# Side-chain substitutions in a minibinder against a SPINDLY-family transferase

A surface that mixes charged, aromatic and aliphatic side chains poses an awkward chemical problem: a binder must cover the nonpolar parts without depriving polar groups of water and leaving them unpartnered. The site studied here, on a predicted O-linked N-acetylglucosamine transferase of the SPINDLY family from Pseudomonadota, was such a surface. All structures were modelled, so every effect on binding is a prediction rather than a measurement.

The target sequence, possibly a single domain of the protein, was: MYDSTKKQCVPEKTSQLSDEDKTRYAYHLAKKGEYQAALDLLNTLKNGDTAEAWNYRGYATRKLGRTDEGIGYYQRSIALDPTYAKVREYLGEAWLAKGRPDLAKEQLKTIATLCGHSCEEYRDLQAAIDGHPES

The 67-residue starting minibinder was: MELTFNHKILAFLIYRHASEAFIEKYAADLKALGISKEQARAGFSKMYDDNEPEILKGFAKFLEALQ

This is the structural model for those sequences.
Amino acid sequence: MYDSTKKQCVPEKTSQLSDEDKTRYAYHLAKKGEYQAALDLLNTLKNGDTAEAWNYRGYATRKLGRTDEGIGYYQRSIALDPTYAKVREYLGEAWLAKGRPDLAKEQLKTIATLCGHSCEEYRDLQAAIDGHPES
Amino acid sequence: MELTFNHKILAFLIYRHASEAFIEKYAADLKALGISKEQARAGFSKMYDDNEPEILKGFAKFLEALQ
Repeated sequence: MYDSTKKQCVPEKTSQLSDEDKTRYAYHLAKKGEYQAALDLLNTLKNGDTAEAWNYRGYATRKLGRTDEGIGYYQRSIALDPTYAKVREYLGEAWLAKGRPDLAKEQLKTIATLCGHSCEEYRDLQAAIDGHPES
Repeated sequence: MELTFNHKILAFLIYRHASEAFIEKYAADLKALGISKEQARAGFSKMYDDNEPEILKGFAKFLEALQ
């Protein structure tokens, strides 16, 4: 939101941006490694209880090293949209980081039912599993 | 010109909304080239991600021209 009395944008001024716009930009921030900035923006959502918002919170939180917290956010995302293949890929990668390739393989099976073996999510998680010593 | 956080958001949103408008206006032409709307969206998103420094440089020049 532009505040004409200050001639600048301030933190609460982004309330005129749609939640969709904020969510898209938060994902952009997270993918370029600005994890805390992504979380700060996601925290300004009017209705942040969406599958995409929880997925991106999980992604940024996990990349900050808070893996268990991030897994919880991914699981919240899945609860809102059980067919969301990307968050299942990220959850599988998080399970690999916790030494649980069994749980990563469960996500891979589910991804296969959602988009087959040729979708990006399947290929990326399969590659991550194959690169894990105990996979 | 040094861009603020809000300038960078604005540049991103302008690009995103412009690319959606382009896709919608030229959907038939894109289809004739074998490009779905979904493919075009992914392509524009990748172009932004790959070229953000140059896009922001151009946006900074645009803002300087308004002064």

Helix 1 of the binder laid Phe5, Ile9, Phe12 and Leu13 across target Leu17, Asp21, Arg24, Tyr25, His28 and Leu29, while binder Arg16 formed a salt bridge with target Glu20. From helix 2, Tyr48, Asp49 and Glu52 gathered around target His28. Each variant was made from the running best, initially this design, and compared with it.

## Tyr48Asn

The binder with Tyr48Asn was predicted to underperform the running best. Tyr48, in helix 2, had rested against target His28, and the variant could not be placed confidently on the target. A small amide probably could not replace the broad face of the ring.

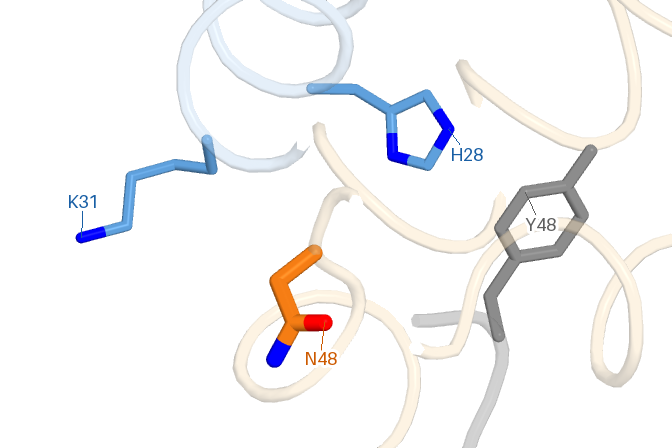
Tyr48Asn laid onto the earlier pose, with the old side chain gray, the new one orange and target His28 and Lys31 blue. Only one of the repeated predictions is pictured each time, with dashes for its possible hydrogen bonds; the text goes by what most predictions agree on, which may be fewer bonds.

## Phe12Val

After Phe12Val, the binder showed a predicted loss in affinity. The phenyl ring on helix 1 had spanned target Arg24, Tyr25 and His28. No reliable complex emerged with valine, which was presumably too short to bridge them.

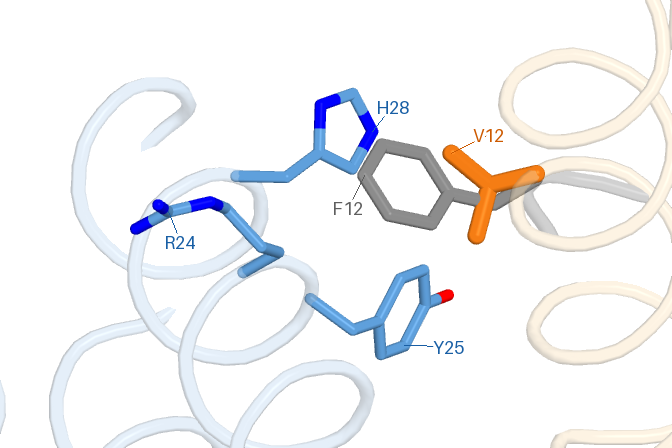
Phe12Val laid onto the earlier pose, beside target Arg24, Tyr25 and His28.

## Glu52Thr

The computed verdict on Glu52Thr was a loss. From helix 2, Glu52 had hydrogen-bonded to target His28 and formed a salt bridge with target Lys32. The variant's placement was uncertain, but threonine lacks both the charge and the reach that likely supported those interactions.

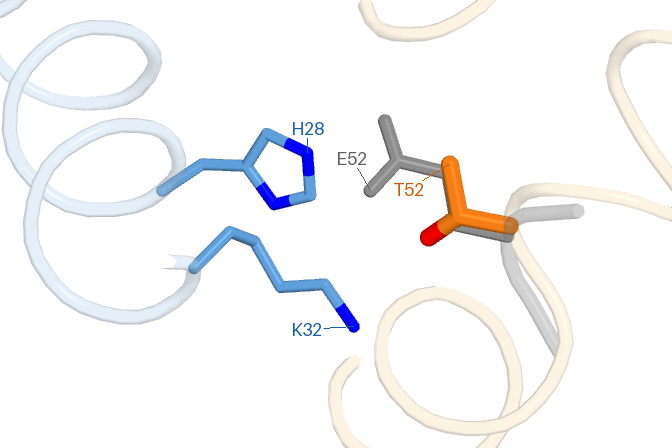
Glu52Thr with target His28 and Lys32.

## Leu13Thr

Once edited by Leu13Thr, the binder was predicted to bind far more strongly, and it became the running best. Leu13, in helix 1, had touched target Leu17 and Asp21. Threonine kept the aspartate contact, and binder His17 gained a hydrogen bond to that same residue. A smaller, polar neighbour may have suited the carboxylate better than a bulky hydrocarbon did.

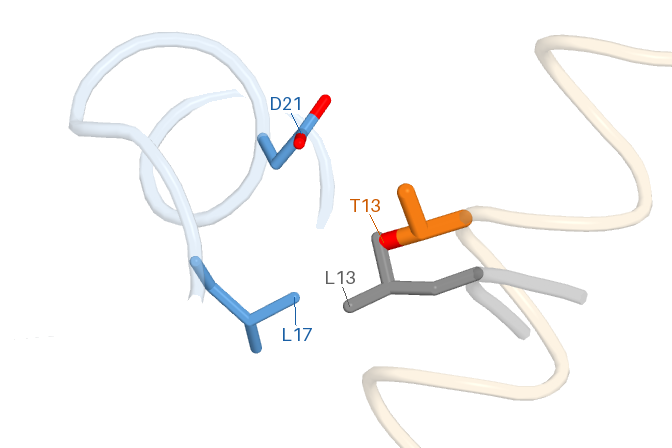
Leu13Thr with target Leu17 and Asp21.

## Phe12Leu

The binder bearing Phe12Leu was expected to stick to the target far worse than the running best. Leucine still met target Tyr25 and His28 but lost Arg24; the binder shifted, and its His17 no longer bonded to target Asp21. Hydrophobicity alone seemed insufficient without the ring's flat, extended shape.

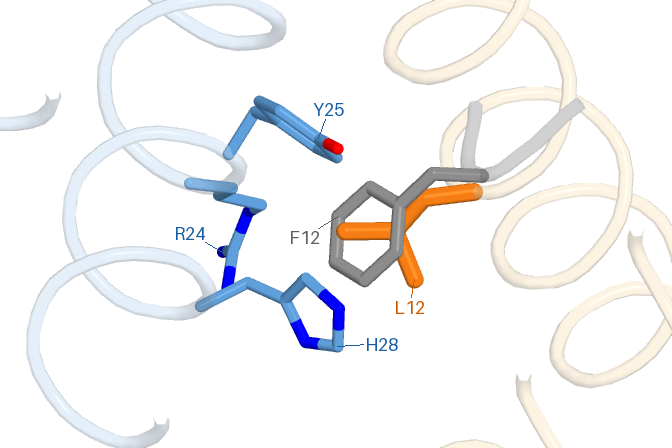
Phe12Leu with target Arg24, Tyr25 and His28.

## Glu52Leu

Predicted binding by the Glu52Leu variant trailed that of the running best by a wide margin. Leucine made neither of glutamate's polar interactions and only grazed target Lys32. As the binder moved, its Phe12 parted from target Arg24 and its Asp49 lost a hydrogen bond to target His28, suggesting that Glu52 helped position both helices.

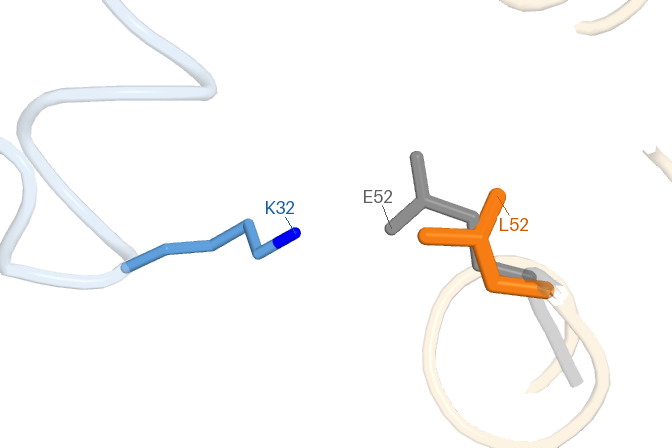
Glu52Leu near target Lys32, with the old binder laid onto the new pose.

## His17Leu

The binder with His17Leu roughly matched the running best in predicted binding, and the substitution was not kept. This helix 1 position lost its hydrogen bond to target Asp21 and made no lasting contact in its place. The bond therefore appeared dispensable, and was unlikely to be the main source of the Leu13Thr gain.

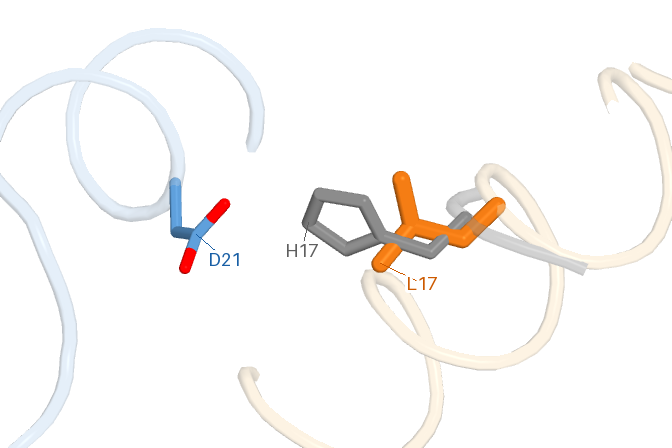
His17Leu with target Asp21.

## Arg16Val

After Arg16Val, computed affinity was about level with that of the running best, which stayed unchanged. Arg16, in helix 1, had lain against target Arg24, bringing two positive charges together. Valine kept the contact without the charge, so relieving the repulsion was apparently not enough to help.

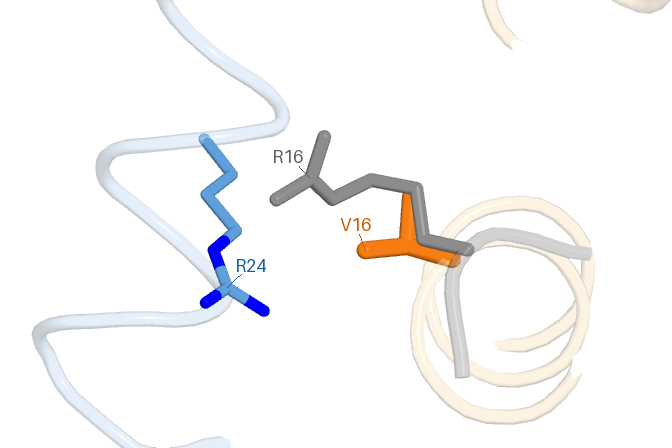
Arg16Val with target Arg24.

## Phe12Thr

For Phe12Thr, the predicted verdict was a large loss. Where phenylalanine had covered target Arg24, Tyr25 and His28, threonine gave no trustworthy binding geometry. Together with the valine and leucine variants, this pointed to a need for a large aromatic side chain.

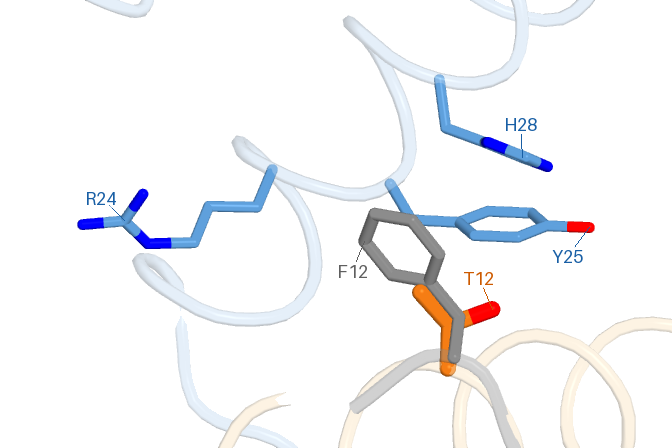
Phe12Thr with target Arg24, Tyr25 and His28.

## Tyr48Val

With Tyr48Val, the binder was expected to bind less strongly than the running best. Valine scarcely reached target His28, against which tyrosine had packed. Since asparagine had also fared worse, size and shape probably mattered more here than polarity.

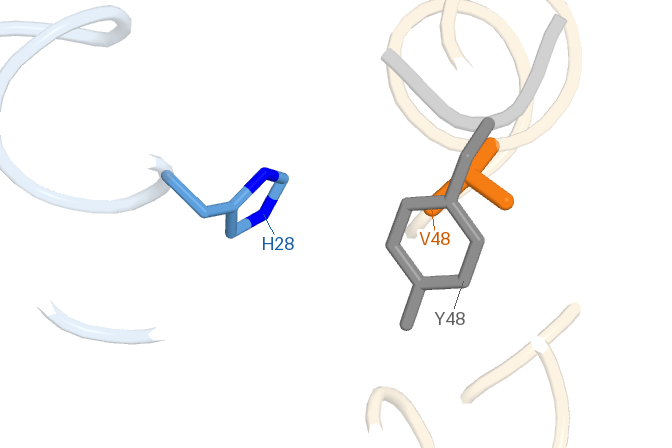
Tyr48Val with target His28.

## Glu52Tyr

The binder bearing Glu52Tyr was predicted to hold the target less well than the running best. Tyrosine lay against target His28 and Lys32, but the hydrogen bond and salt bridge to them were gone. Binder Asp49 gained packing and a salt bridge with target Lys31, which apparently did not compensate.

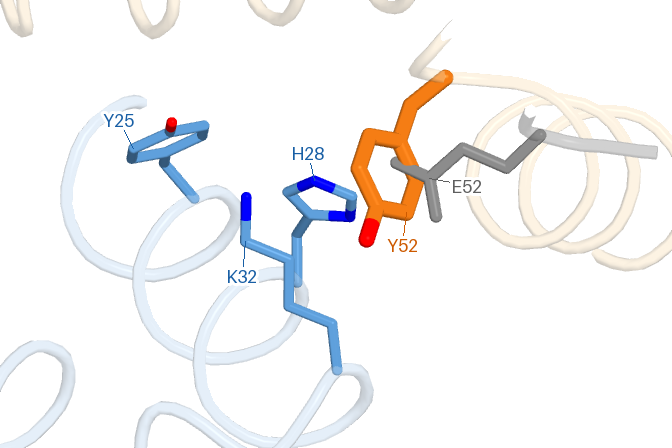
Glu52Tyr with target Tyr25, His28 and Lys32.

## Arg16Tyr

Modelled binding by the Arg16Tyr variant surpassed that of the running best, and the substitution was carried forward alongside Leu13Thr. Tyrosine preserved the packing against target Arg24 and replaced the like-charge encounter with a hydrogen bond. Because valine had removed the charge without benefit, the gain plausibly came from that bond or from the ring's larger surface.

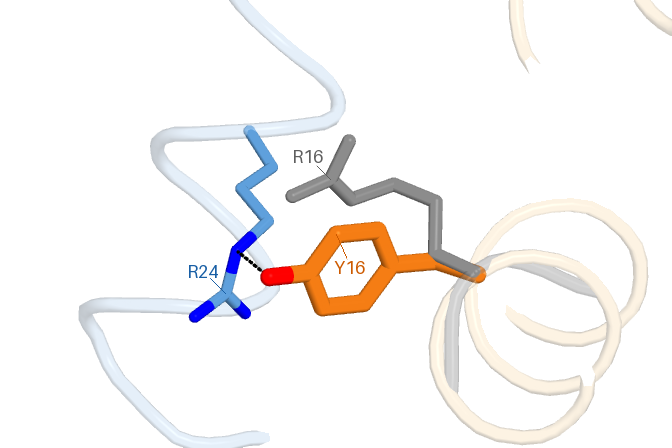
Arg16Tyr near target Arg24, with the old binder laid onto the new pose.

## Ile9Met

The binder with Ile9Met was predicted to outbind the running best and took its place. Both side chains reached from helix 1 to target Leu17, Tyr25 and Leu41, so the contacts alone did not explain the gain. The longer, more flexible methionine may have fitted this hydrophobic patch more closely.

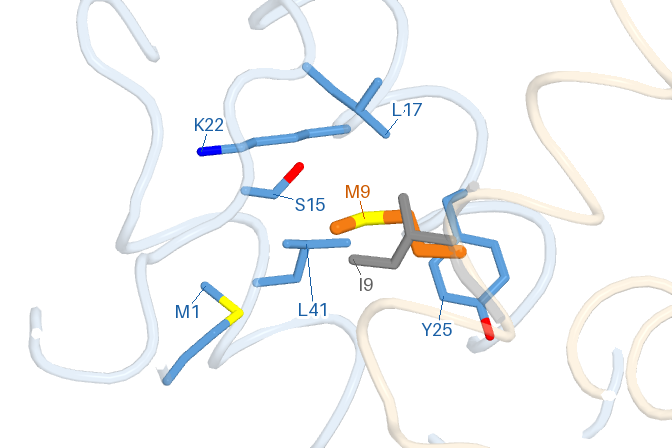
Ile9Met with target residues including Leu17, Lys22, Tyr25 and Leu41.

## Glu52Asp

After Glu52Asp, the binder showed a large loss in predicted affinity. Aspartate kept the charge but, being one methylene shorter, held neither target His28 nor Lys32. The binder shifted, bringing its Asn6 against target Thr14. Negative charge thus seemed useful only with sufficient reach.

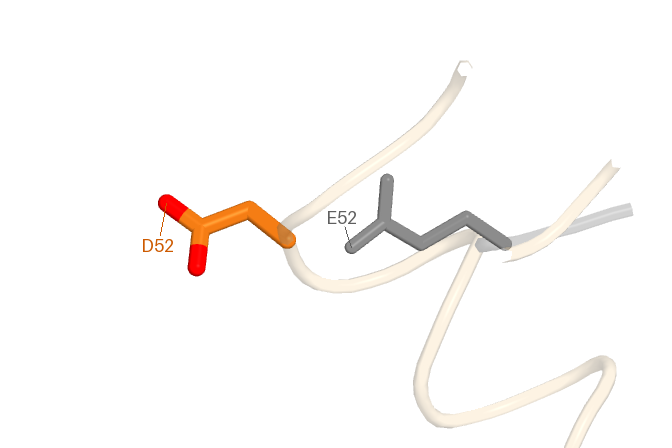
Glu52Asp with the old binder laid onto the new pose and no target residue near enough to be drawn.

## Met9Val

The computed verdict on Met9Val was a large loss. Valine retained target Leu17 and Tyr25 but no longer reached Leu41. The results with methionine, isoleucine and valine were consistent with a patch that rewarded a longer nonpolar side chain.

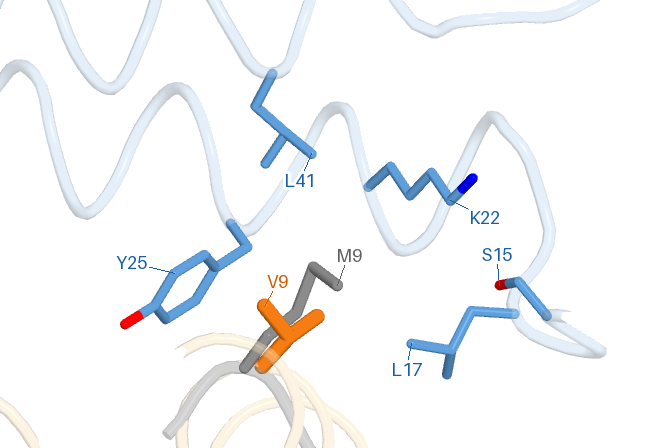
Met9Val with target Ser15, Leu17, Lys22, Tyr25 and Leu41.

## Tyr48Glu

Once edited by Tyr48Glu, the binder was predicted to bind far less strongly. Packing against target His28 dwindled to a marginal contact. In the altered pose, binder Asp49 lost its hydrogen bond to that histidine and binder Asn6 met target Thr14. Besides removing the ring, the substitution added an acid near binder Asp49 and Glu52, which may have unsettled their arrangement.

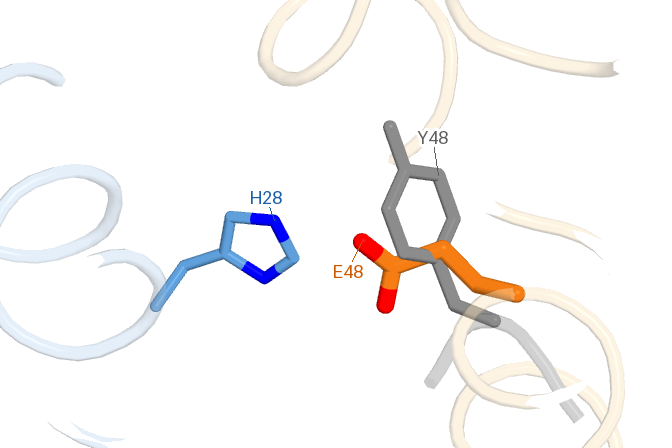
Tyr48Glu with target His28.

## The final design and the preferences of the site

The best design overall was Ile9Met/Leu13Thr/Arg16Tyr. Its interface was modelled with confidence, and it was predicted to bind far better than the starting design.

Its sequence was: MELTFNHKMLAFTIYYHASEAFIEKYAADLKALGISKEQARAGFSKMYDDNEPEILKGFAKFLEALQ

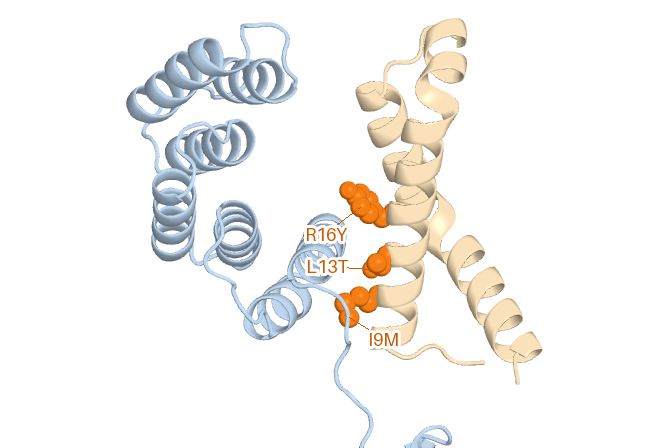
The final complex, with the target pale blue, the binder pale orange and the side chains changed by Ile9Met/Leu13Thr/Arg16Tyr as orange spheres.

On binder helix 1, the predictions favored a long nonpolar side chain at position 9 to reach target Leu41, and phenylalanine at position 12 to span target Arg24, Tyr25 and His28. They preferred a small polar threonine at position 13, which touched target Leu17 as well as Asp21 in the final model, and tyrosine at position 16 to pack against and hydrogen-bond with target Arg24. Binder position 17 tolerated the loss of its hydrogen bond. Binder Phe5 covered target Tyr25, Leu29 and Leu41, but was never varied.

On helix 2, the predictions favored an aromatic ring at position 48 against target His28, and glutamate at position 52, whose length and charge engaged target His28 and Lys32 together. Binder Asp49 also bonded to that histidine, although its contribution was not tested. The changes they disfavored were shortening position 9, replacing the rings at positions 12 and 48 with smaller side chains, and giving up either the charge or the reach of Glu52.